# Lab notebook: antibody Fv designs against the archaeal molybdopterin synthase sulfur carrier subunit

Target, molybdopterin synthase sulfur carrier subunit from Archaea: MRVTVRFFAVYRDIAGGKEQQIEFDAHASVETLLEALFRRSPRLRQEIVDDDGNLREYVGVLANGRHVRDLKGLPTPLADGDVVSLFPPVAGGTP

Starting antibody Fv, heavy and light variable domains, each numbered sequentially: VH: QVQLVQSGAEVKKPGASVKVSCKASGYTDDDYYIHWVRQAPGQRLEWMGDILFDLGWTGYNQKFKGRVTITRDTSASTAYMELSSLRSEDTAVYYCARDYDGDDISWGQGTLVTVSS VL: DIVMTQSPLSLPVTPGEPASISCRSRQSLLYADEFLFLAWYLQKPGQSPQLLIYKASNRSSGVPDRFSGSGSGTDFTLKISRVEAEDVGVYYCFQSVTLPATFGGGTKLEIK

Folding the sequences together gives this model.
Amino acid sequence: MRVTVRFFAVYRDIAGGKEQQIEFDAHASVETLLEALFRRSPRLRQEIVDDDGNLREYVGVLANGRHVRDLKGLPTPLADGDVVSLFPPVAGGTP
Amino acid sequence: QVQLVQSGAEVKKPGASVKVSCKASGYTDDDYYIHWVRQAPGQRLEWMGDILFDLGWTGYNQKFKGRVTITRDTSASTAYMELSSLRSEDTAVYYCARDYDGDDISWGQGTLVTVSS
Amino acid sequence: DIVMTQSPLSLPVTPGEPASISCRSRQSLLYADEFLFLAWYLQKPGQSPQLLIYKASNRSSGVPDRFSGSGSGTDFTLKISRVEAEDVGVYYCFQSVTLPATFGGGTKLEIK
């Protein structure tokens, strides 16, 4: 299964581009997607989750256009072809 | 070449609302931000909020505490800023600015909103 | 809100001479241990603002190399090596590291 991650603002610089595709052998969740992403781009971890592994306040994490806080949170299941969008708390190119 | 064209000047009475439009042209991707910034006469620039145009996600300055609403129409390539419960101190020039990556920012021409009794 | 303090408020300059503008923030503008989210804008008389410097030290496209930005943490400087008549206007620093994004009070550069 394959999930597309879109990056906005400074997350493009940290991730090295405006999107990545991540493949999973089996089940995927927002949490497992983020863990895979943090292995590729370790600097994203401290911007998106706190030391306890919870999403930081106001960080944008949308699964197919809906914020995961309005879904099941980090355990939100993902399907093949899903799109996850990541953006920082301060929107705009120069935060 | 990206151009931002704002709606025309407005004269309003206290307690009314105003909605300023900002039409972007010359760019086809929607993954940019539109910022709204105002400037009262003789005063500094003041950031009001923004919208991630593609996703419709907004951020606001709490100073305005629910008086400002930022929206967009993707089919018209247009962002809107609505300011309600107008006061005389809301008299200002209102700017929109398009921001993709922070290194080249395009500004609209500004919209004068005058609030007088 | 992160308070941004500029000095001087007014800066009369003789053409051809250097100019220096200071911006101080109450909190660090360092984001992700890498990016200084401090920008400099110029607003010429009767015009919309224009970006000069982003991320503390990078010139925006088309900005002359006589403009330079520097600083770290909370203390930032914009320098103009040789002021020209077209440089007249109000200069603003701007932080976008936390909500709300905030501008400094402005520095009016004038030719004397």

Nothing here was measured in a laboratory: the structures are computed, and each effect is called from the interface score of a structure prediction model.

## Heavy CDR-H2 and light CDR-L1

Step 1 takes the starting design as its template and makes two edits, heavy L52I in CDR-H2 and light Y31I in CDR-L1. The pair is superior by the score and becomes the new template. Heavy Leu52 lies against target Phe8 and Phe87; Ile52 keeps both and adds target Ala91. Light Tyr31 rests on target Val10 and Glu47, and Ile31 holds the same two with a smaller, purely greasy side chain. The binder also settles differently: light Ala32 now meets target Ile14 and Arg43, while heavy Asp31 leaves Phe8. A plausible reason for the gain is that isoleucine suits these nonpolar surfaces, but the edits come together and neither can be credited alone.

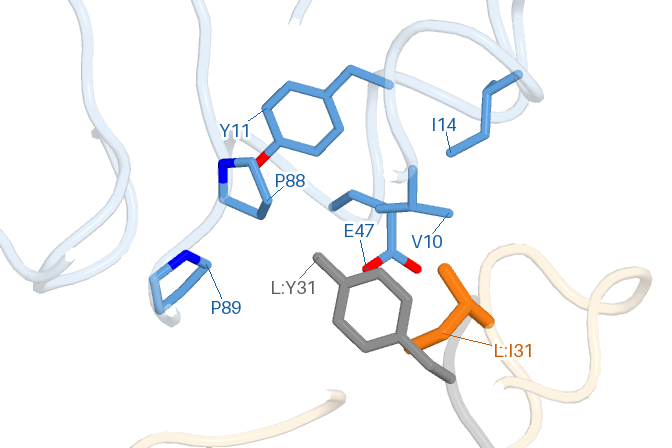
Light Y31I near target Val10, Tyr11, Ile14, Glu47, Pro88 and Pro89, with the old side chain gray, the new one orange and target residues blue. In every panel, a dashed line is a polar contact in that particular model; the text counts only contacts that most of the models share.

Step 2 makes four edits: heavy W57T in CDR-H2, with light E34W, F35R and F37I in CDR-L1. The set is far inferior by the score, and the template stays as it was. In the template, heavy Trp57 spreads over target Leu62, His67, Phe87, Thr94 and Pro95. Light Glu34 forms a salt bridge with target Arg43, Phe35 covers Asp13 and Ile14, and Phe37 covers Val10 and Asp13. With the edits, the model no longer places the binder reliably, so there are no new contacts to read. The likely trouble is that a broad aromatic surface and a charge pair disappear at once; which loss matters most cannot be told.

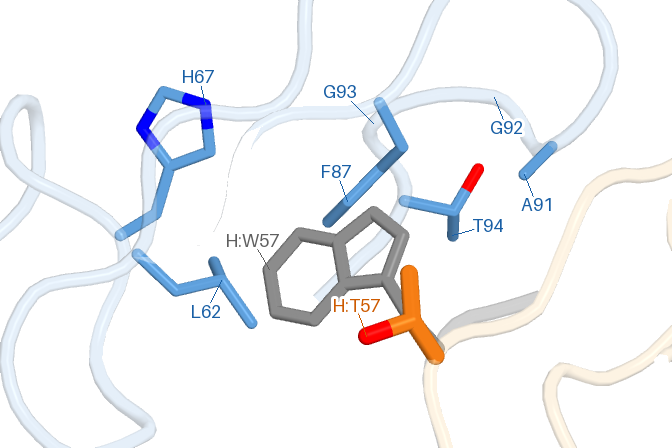
Heavy W57T, laid onto the earlier design's pose, near target Leu62, His67, Phe87, Ala91, Gly92, Gly93 and Thr94.

## Heavy CDR-H2 and the tip of CDR-H3

Step 3 combines heavy I52R in CDR-H2 with heavy Y100S in CDR-H3. It is inferior by the score, and the template is kept. Arg52 still lies along target Phe8 and Phe87 but gives up Ala91, and its positive charge now sits close to target Arg6 and Arg12. At position 100, the tyrosine bonds through its backbone to Arg12 and through its side chain to Lys18, which it also covers; the serine only brushes Arg12. Repulsion between like charges around Arg52 is a reasonable explanation, though the lost tyrosine contacts may contribute as much.

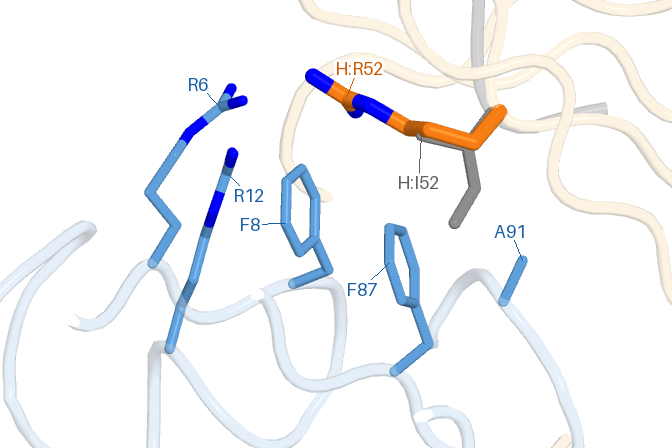
Heavy I52R near target Arg6, Phe8, Arg12, Phe87 and Ala91.

Step 4 makes heavy L55T and heavy T58A, both in CDR-H2. The result is far inferior by the score, so neither edit is carried forward. Leu55 sits among target Phe8, Leu62 and Phe87, whereas Thr55 retains only Leu62. Thr58 lightly grazes target Ala91, Gly92, Gly93 and Thr94, and Ala58 reaches none of them dependably. The probable cost is at position 55, where a smaller, partly polar side chain replaces a greasy one beside two phenylalanines, but the pairing leaves that unproven.

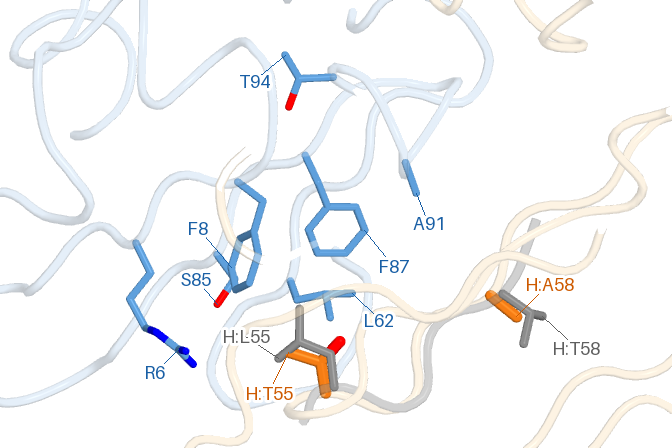
Heavy L55T and T58A near target Arg6, Phe8, Leu62, Ser85, Phe87, Ala91 and Thr94.

Step 5 returns to positions 52 and 57 of CDR-H2 with heavy I52K and heavy W57L. Again the outcome is far inferior by the score, and the template does not change. Ile52 had been resting on target Phe8, Phe87 and Ala91, and Trp57 on Leu62, His67, Phe87, Thr94 and Pro95. The edited binder has no dependable placement, so its contacts cannot be compared. One likely factor is that lysine brings a positive charge into a nonpolar spot; the smaller Leu57 could equally be to blame.

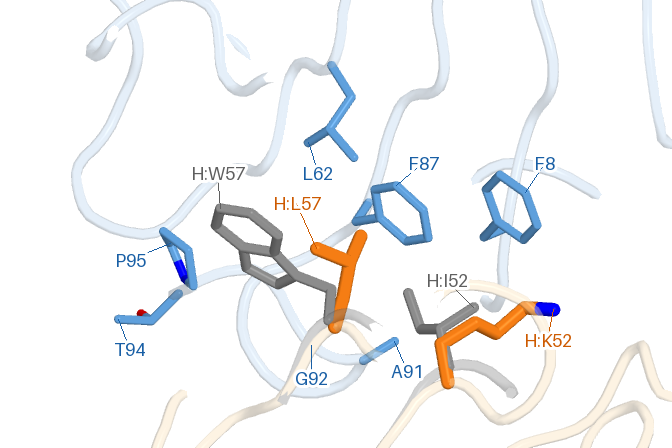
Heavy W57L and I52K near target Phe8, Leu62, Phe87, Ala91, Gly92, Thr94 and Pro95.

Step 6 is a single edit, heavy D50I, at the base of CDR-H2. It is level with the template by the score and is not adopted. Asp50 only skims target Val90 and Ala91; Ile50 skims Pro89 and Val90 instead. Around it the binder moves: heavy Asp29 gains a salt bridge with target Lys18 and heavy Tyr33 a hydrogen bond to the backbone of Pro88, while heavy Trp57 leaves Leu62 and His67. These gains and losses may simply offset one another.

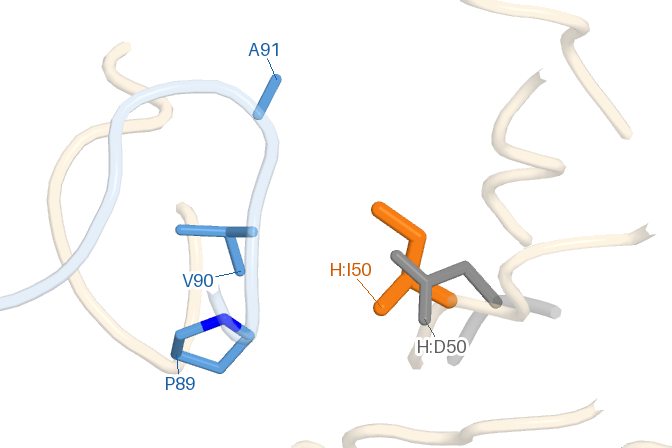
Heavy D50I near target Pro89, Val90 and Ala91.

## Light CDR-L1 rim

Step 7 edits one residue, light D33Q in CDR-L1. It too is level by the score, and aspartate remains in the template. Asp33 has only a light touch on target Arg43 and Gln46, and Gln33 keeps the one on Gln46. With so little contact before or after, a neutral result is unsurprising, even though glutamine drops the negative charge that could favor Arg43.

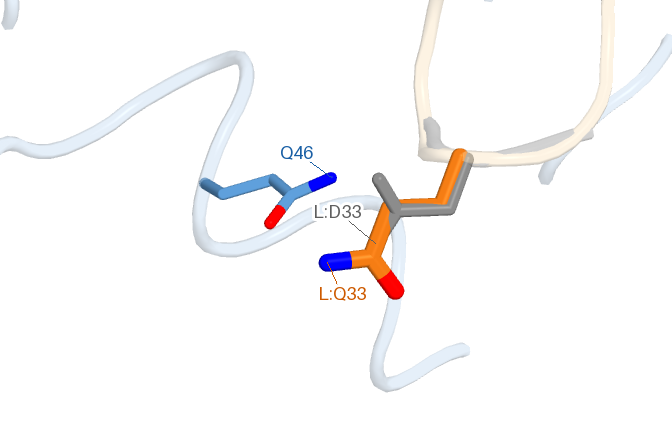
Light D33Q near target Gln46.

## Light CDR-L3 and heavy CDR-H3

Step 8 joins heavy G102S in CDR-H3 to light S96T and light L99K in CDR-L3. The trio is superior by the score, and all three edits enter the template. Gly102 has no lasting contact, while Ser102 comes just within reach of target Asp13. Ser96 grazes target Val90, a touch that Thr96 loses. Leu99 lies on Val90, and Lys99 does the same, presumably with the greasy part of its long chain. These small changes do not explain the improvement, nor do they show which edit brings it.

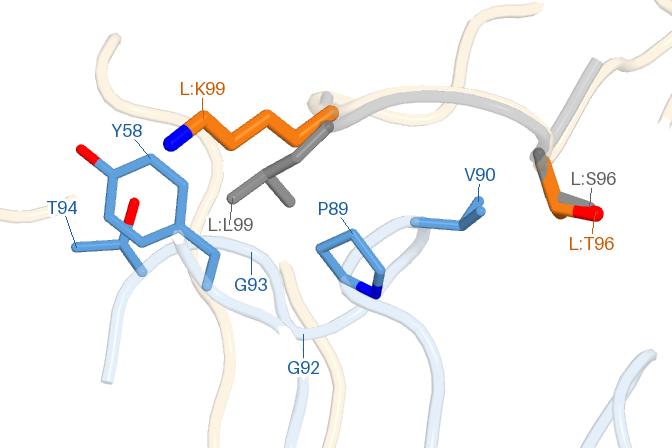
Light L99K and S96T near target Tyr58, Pro89, Val90, Gly92, Gly93 and Thr94.

## Heavy CDR-H2 with light CDR-L1

Step 9 makes four edits: heavy D50N and W57F in CDR-H2, and light A32E and D33N in CDR-L1. Together they are far inferior by the score, and the template stands. Asn50 does gain a side-chain hydrogen bond to the backbone of target Val90. Phe57, however, keeps Leu62 and Phe87 but not His67. Light Ala32 gives up Ile14, Arg43 and its backbone hydrogen bond to Glu47, and Glu32 lies on Gln46 instead. Asp33 holds a salt bridge with Arg43 in this template, which the uncharged Asn33 cannot make. The binder also shifts, pulling light Phe35 off Asp13 and Ile14. The lost charge pair may contribute, but the result belongs to the set.

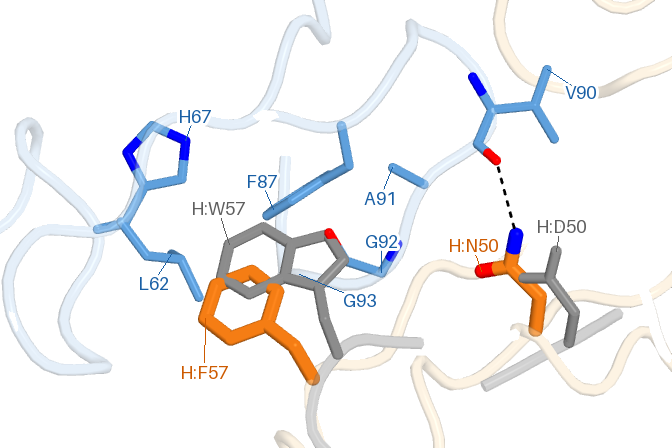
Heavy W57F and D50N near target Leu62, His67, Phe87, Val90, Ala91, Gly92 and Gly93.

## Heavy position 55 and light position 94

Step 10 pairs heavy L55I in CDR-H2 with light F94W in CDR-L3. The pair is level by the score and is left out. Leu55 touches target Phe8 and Phe87; Ile55 keeps only Phe8. Neither Phe94 nor Trp94 has a lasting contact with the target, although light Phe37 picks up Asp13. That new contact may offset the one lost at position 55.

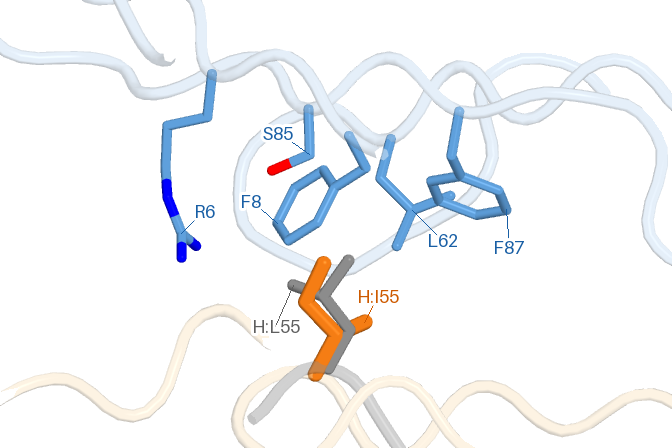
Heavy L55I near target Arg6, Phe8, Leu62, Ser85 and Phe87.

Step 11 tests light F94W alone. By the score it is level with the template, which keeps phenylalanine. The tryptophan again finds no firm partner on the target, and light Phe37 again gains Asp13. A side chain that does not reach the target would be expected to matter little.

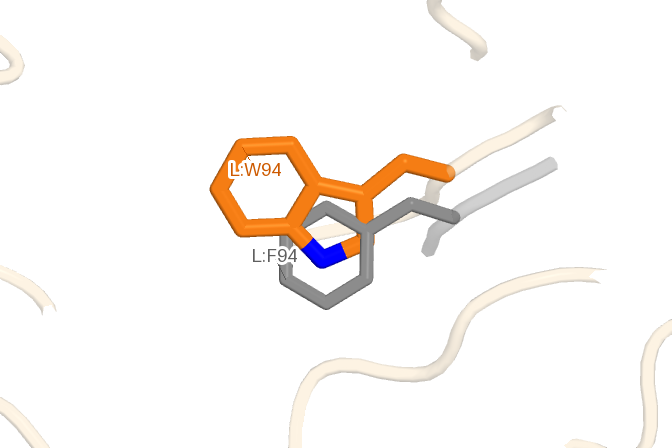
Light F94W, with no target residue close enough to be drawn.

Step 12 tests heavy L55I alone. Here it is inferior by the score, and leucine stays. This time Ile55 meets target Leu62 and Phe87 but loses Phe8. The lost Phe8 contact may account for the drop. Since the same edit was level beside F94W, the penalty seems to depend on its surroundings, and the contacts do not settle why.

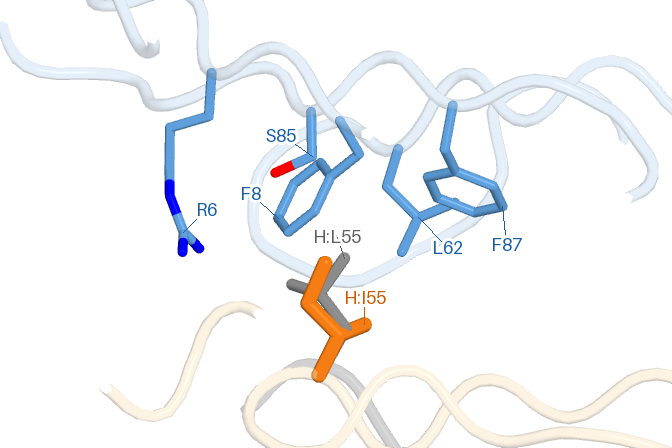
Heavy L55I, tested alone, near target Arg6, Phe8, Leu62, Ser85 and Phe87.

## Light CDR-L1 core

Step 13 is light F37L in CDR-L1. This single edit is superior by the score, and Leu37 joins the template. Both the phenylalanine and the leucine lie against target Val10. What changes is next door, where light Phe35 now reaches Val10 as well. The smaller leucine perhaps leaves its neighbor more room.

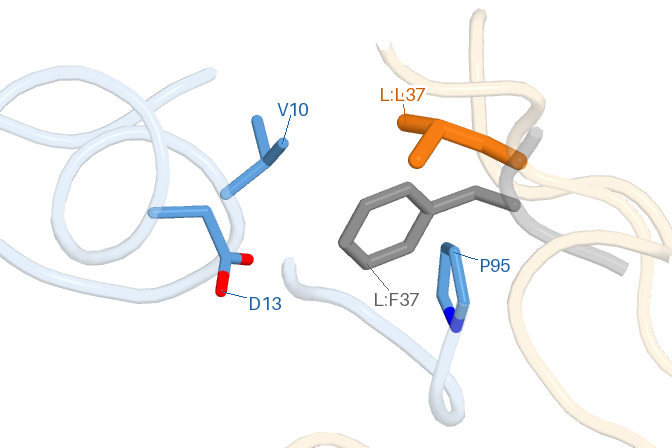
Light F37L near target Val10, Asp13 and Pro95.

## Heavy CDR-H3 with light CDR-L3

Step 14 makes four edits: heavy Y100D in CDR-H3, and light F94W, T96S and K99L in CDR-L3. The group is superior by the score and is carried forward whole, which returns light 96 and 99 to their starting residues. Heavy Tyr100 gives up its hydrogen bond to target Lys18, and Asp100 makes no lasting contact. The light chain gains instead: Trp94 now lies on Pro95, Ser96 on Val90, and Leu99 on Tyr58 where Lys99 had covered Val90. Heavy Tyr33 also adds a hydrogen bond to the backbone of Ala9. New nonpolar contact along the target's tail probably helps, but no single edit earns the credit.

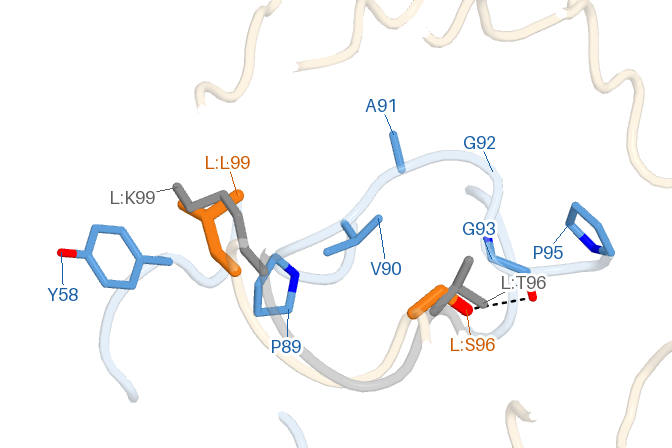
Light K99L and T96S near target Tyr58, Pro89, Val90, Ala91, Gly92, Gly93 and Pro95.

## Heavy CDR-H2 core

Step 15 is heavy L55F in CDR-H2. It is inferior by the score, so leucine is retained. Phe55 touches more of the target than Leu55, adding Leu62, Gly65 and Ser85 to Phe8 and Phe87. Its neighbors pay: heavy Asp54 loses its salt bridge with Arg6, Ile52 loses Phe8, and Asp31 trades Lys18 for Arg6. The larger ring probably crowds a site that leucine fits.

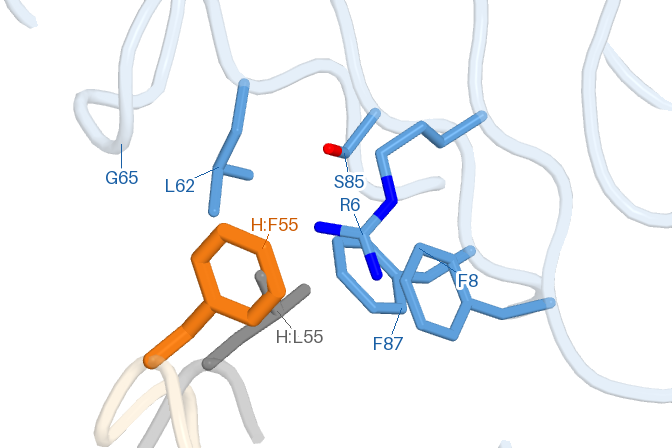
Heavy L55F near target Arg6, Phe8, Leu62, Gly65, Ser85 and Phe87.

## The resulting design

The template after step 14 is the overall best, far superior to the start by the score. It differs from the start by heavy L52I, Y100D and G102S, and by light Y31I, F37L and F94W.

Final design, heavy and light variable domains: VH: QVQLVQSGAEVKKPGASVKVSCKASGYTDDDYYIHWVRQAPGQRLEWMGDIIFDLGWTGYNQKFKGRVTITRDTSASTAYMELSSLRSEDTAVYYCARDDDSDDISWGQGTLVTVSS VL: DIVMTQSPLSLPVTPGEPASISCRSRQSLLIADEFLLLAWYLQKPGQSPQLLIYKASNRSSGVPDRFSGSGSGTDFTLKISRVEAEDVGVYYCWQSVTLPATFGGGTKLEIK

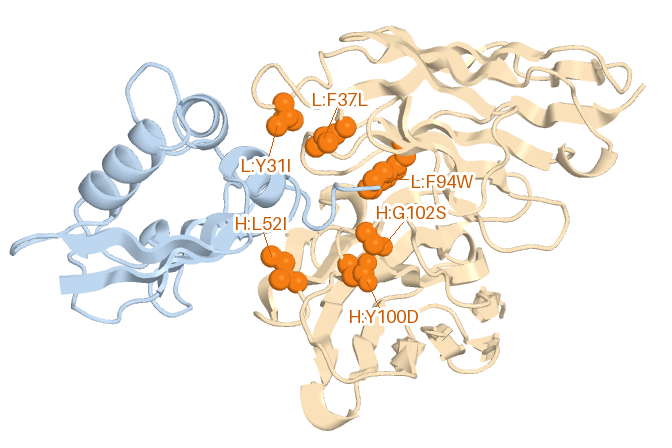
The whole final complex, with the target pale blue, the binder pale orange and the side chains that differ from the start as orange spheres.

## What this target wants from a binder

The predictions favor a greasy heavy CDR-H2 against target Phe8, Leu62 and Phe87. Position 55 suits leucine: phenylalanine is inferior, isoleucine is inferior alone but level beside light F94W, and threonine fails in a pair. Isoleucine serves at 52, where arginine and lysine, each tested with another edit, do badly near Arg6 and Arg12. Tryptophan at 57 looks worth keeping, since every set replacing it is far inferior, though it is never tested alone.

Around that core, acidic side chains suit the target's basic residues. In the final model, heavy Asp31 pairs with Arg12 and Lys18, Asp54 with Arg6, Asp101 with Arg12, and light Glu34 with Arg43. None of these is isolated by an edit, so their value is inferred.

On the light chain, modest nonpolar residues at 31 and 37 suit Val10, with the leucine at 37 supported by its own test. Tryptophan at 94 is neutral alone but meets Pro95 in the final design. Heavy 50 and light 33 tolerate a single change, and light 99 accepts leucine or lysine in superior sets. The things to avoid are added positive charge at heavy 52, and lost or excess bulk at heavy 55.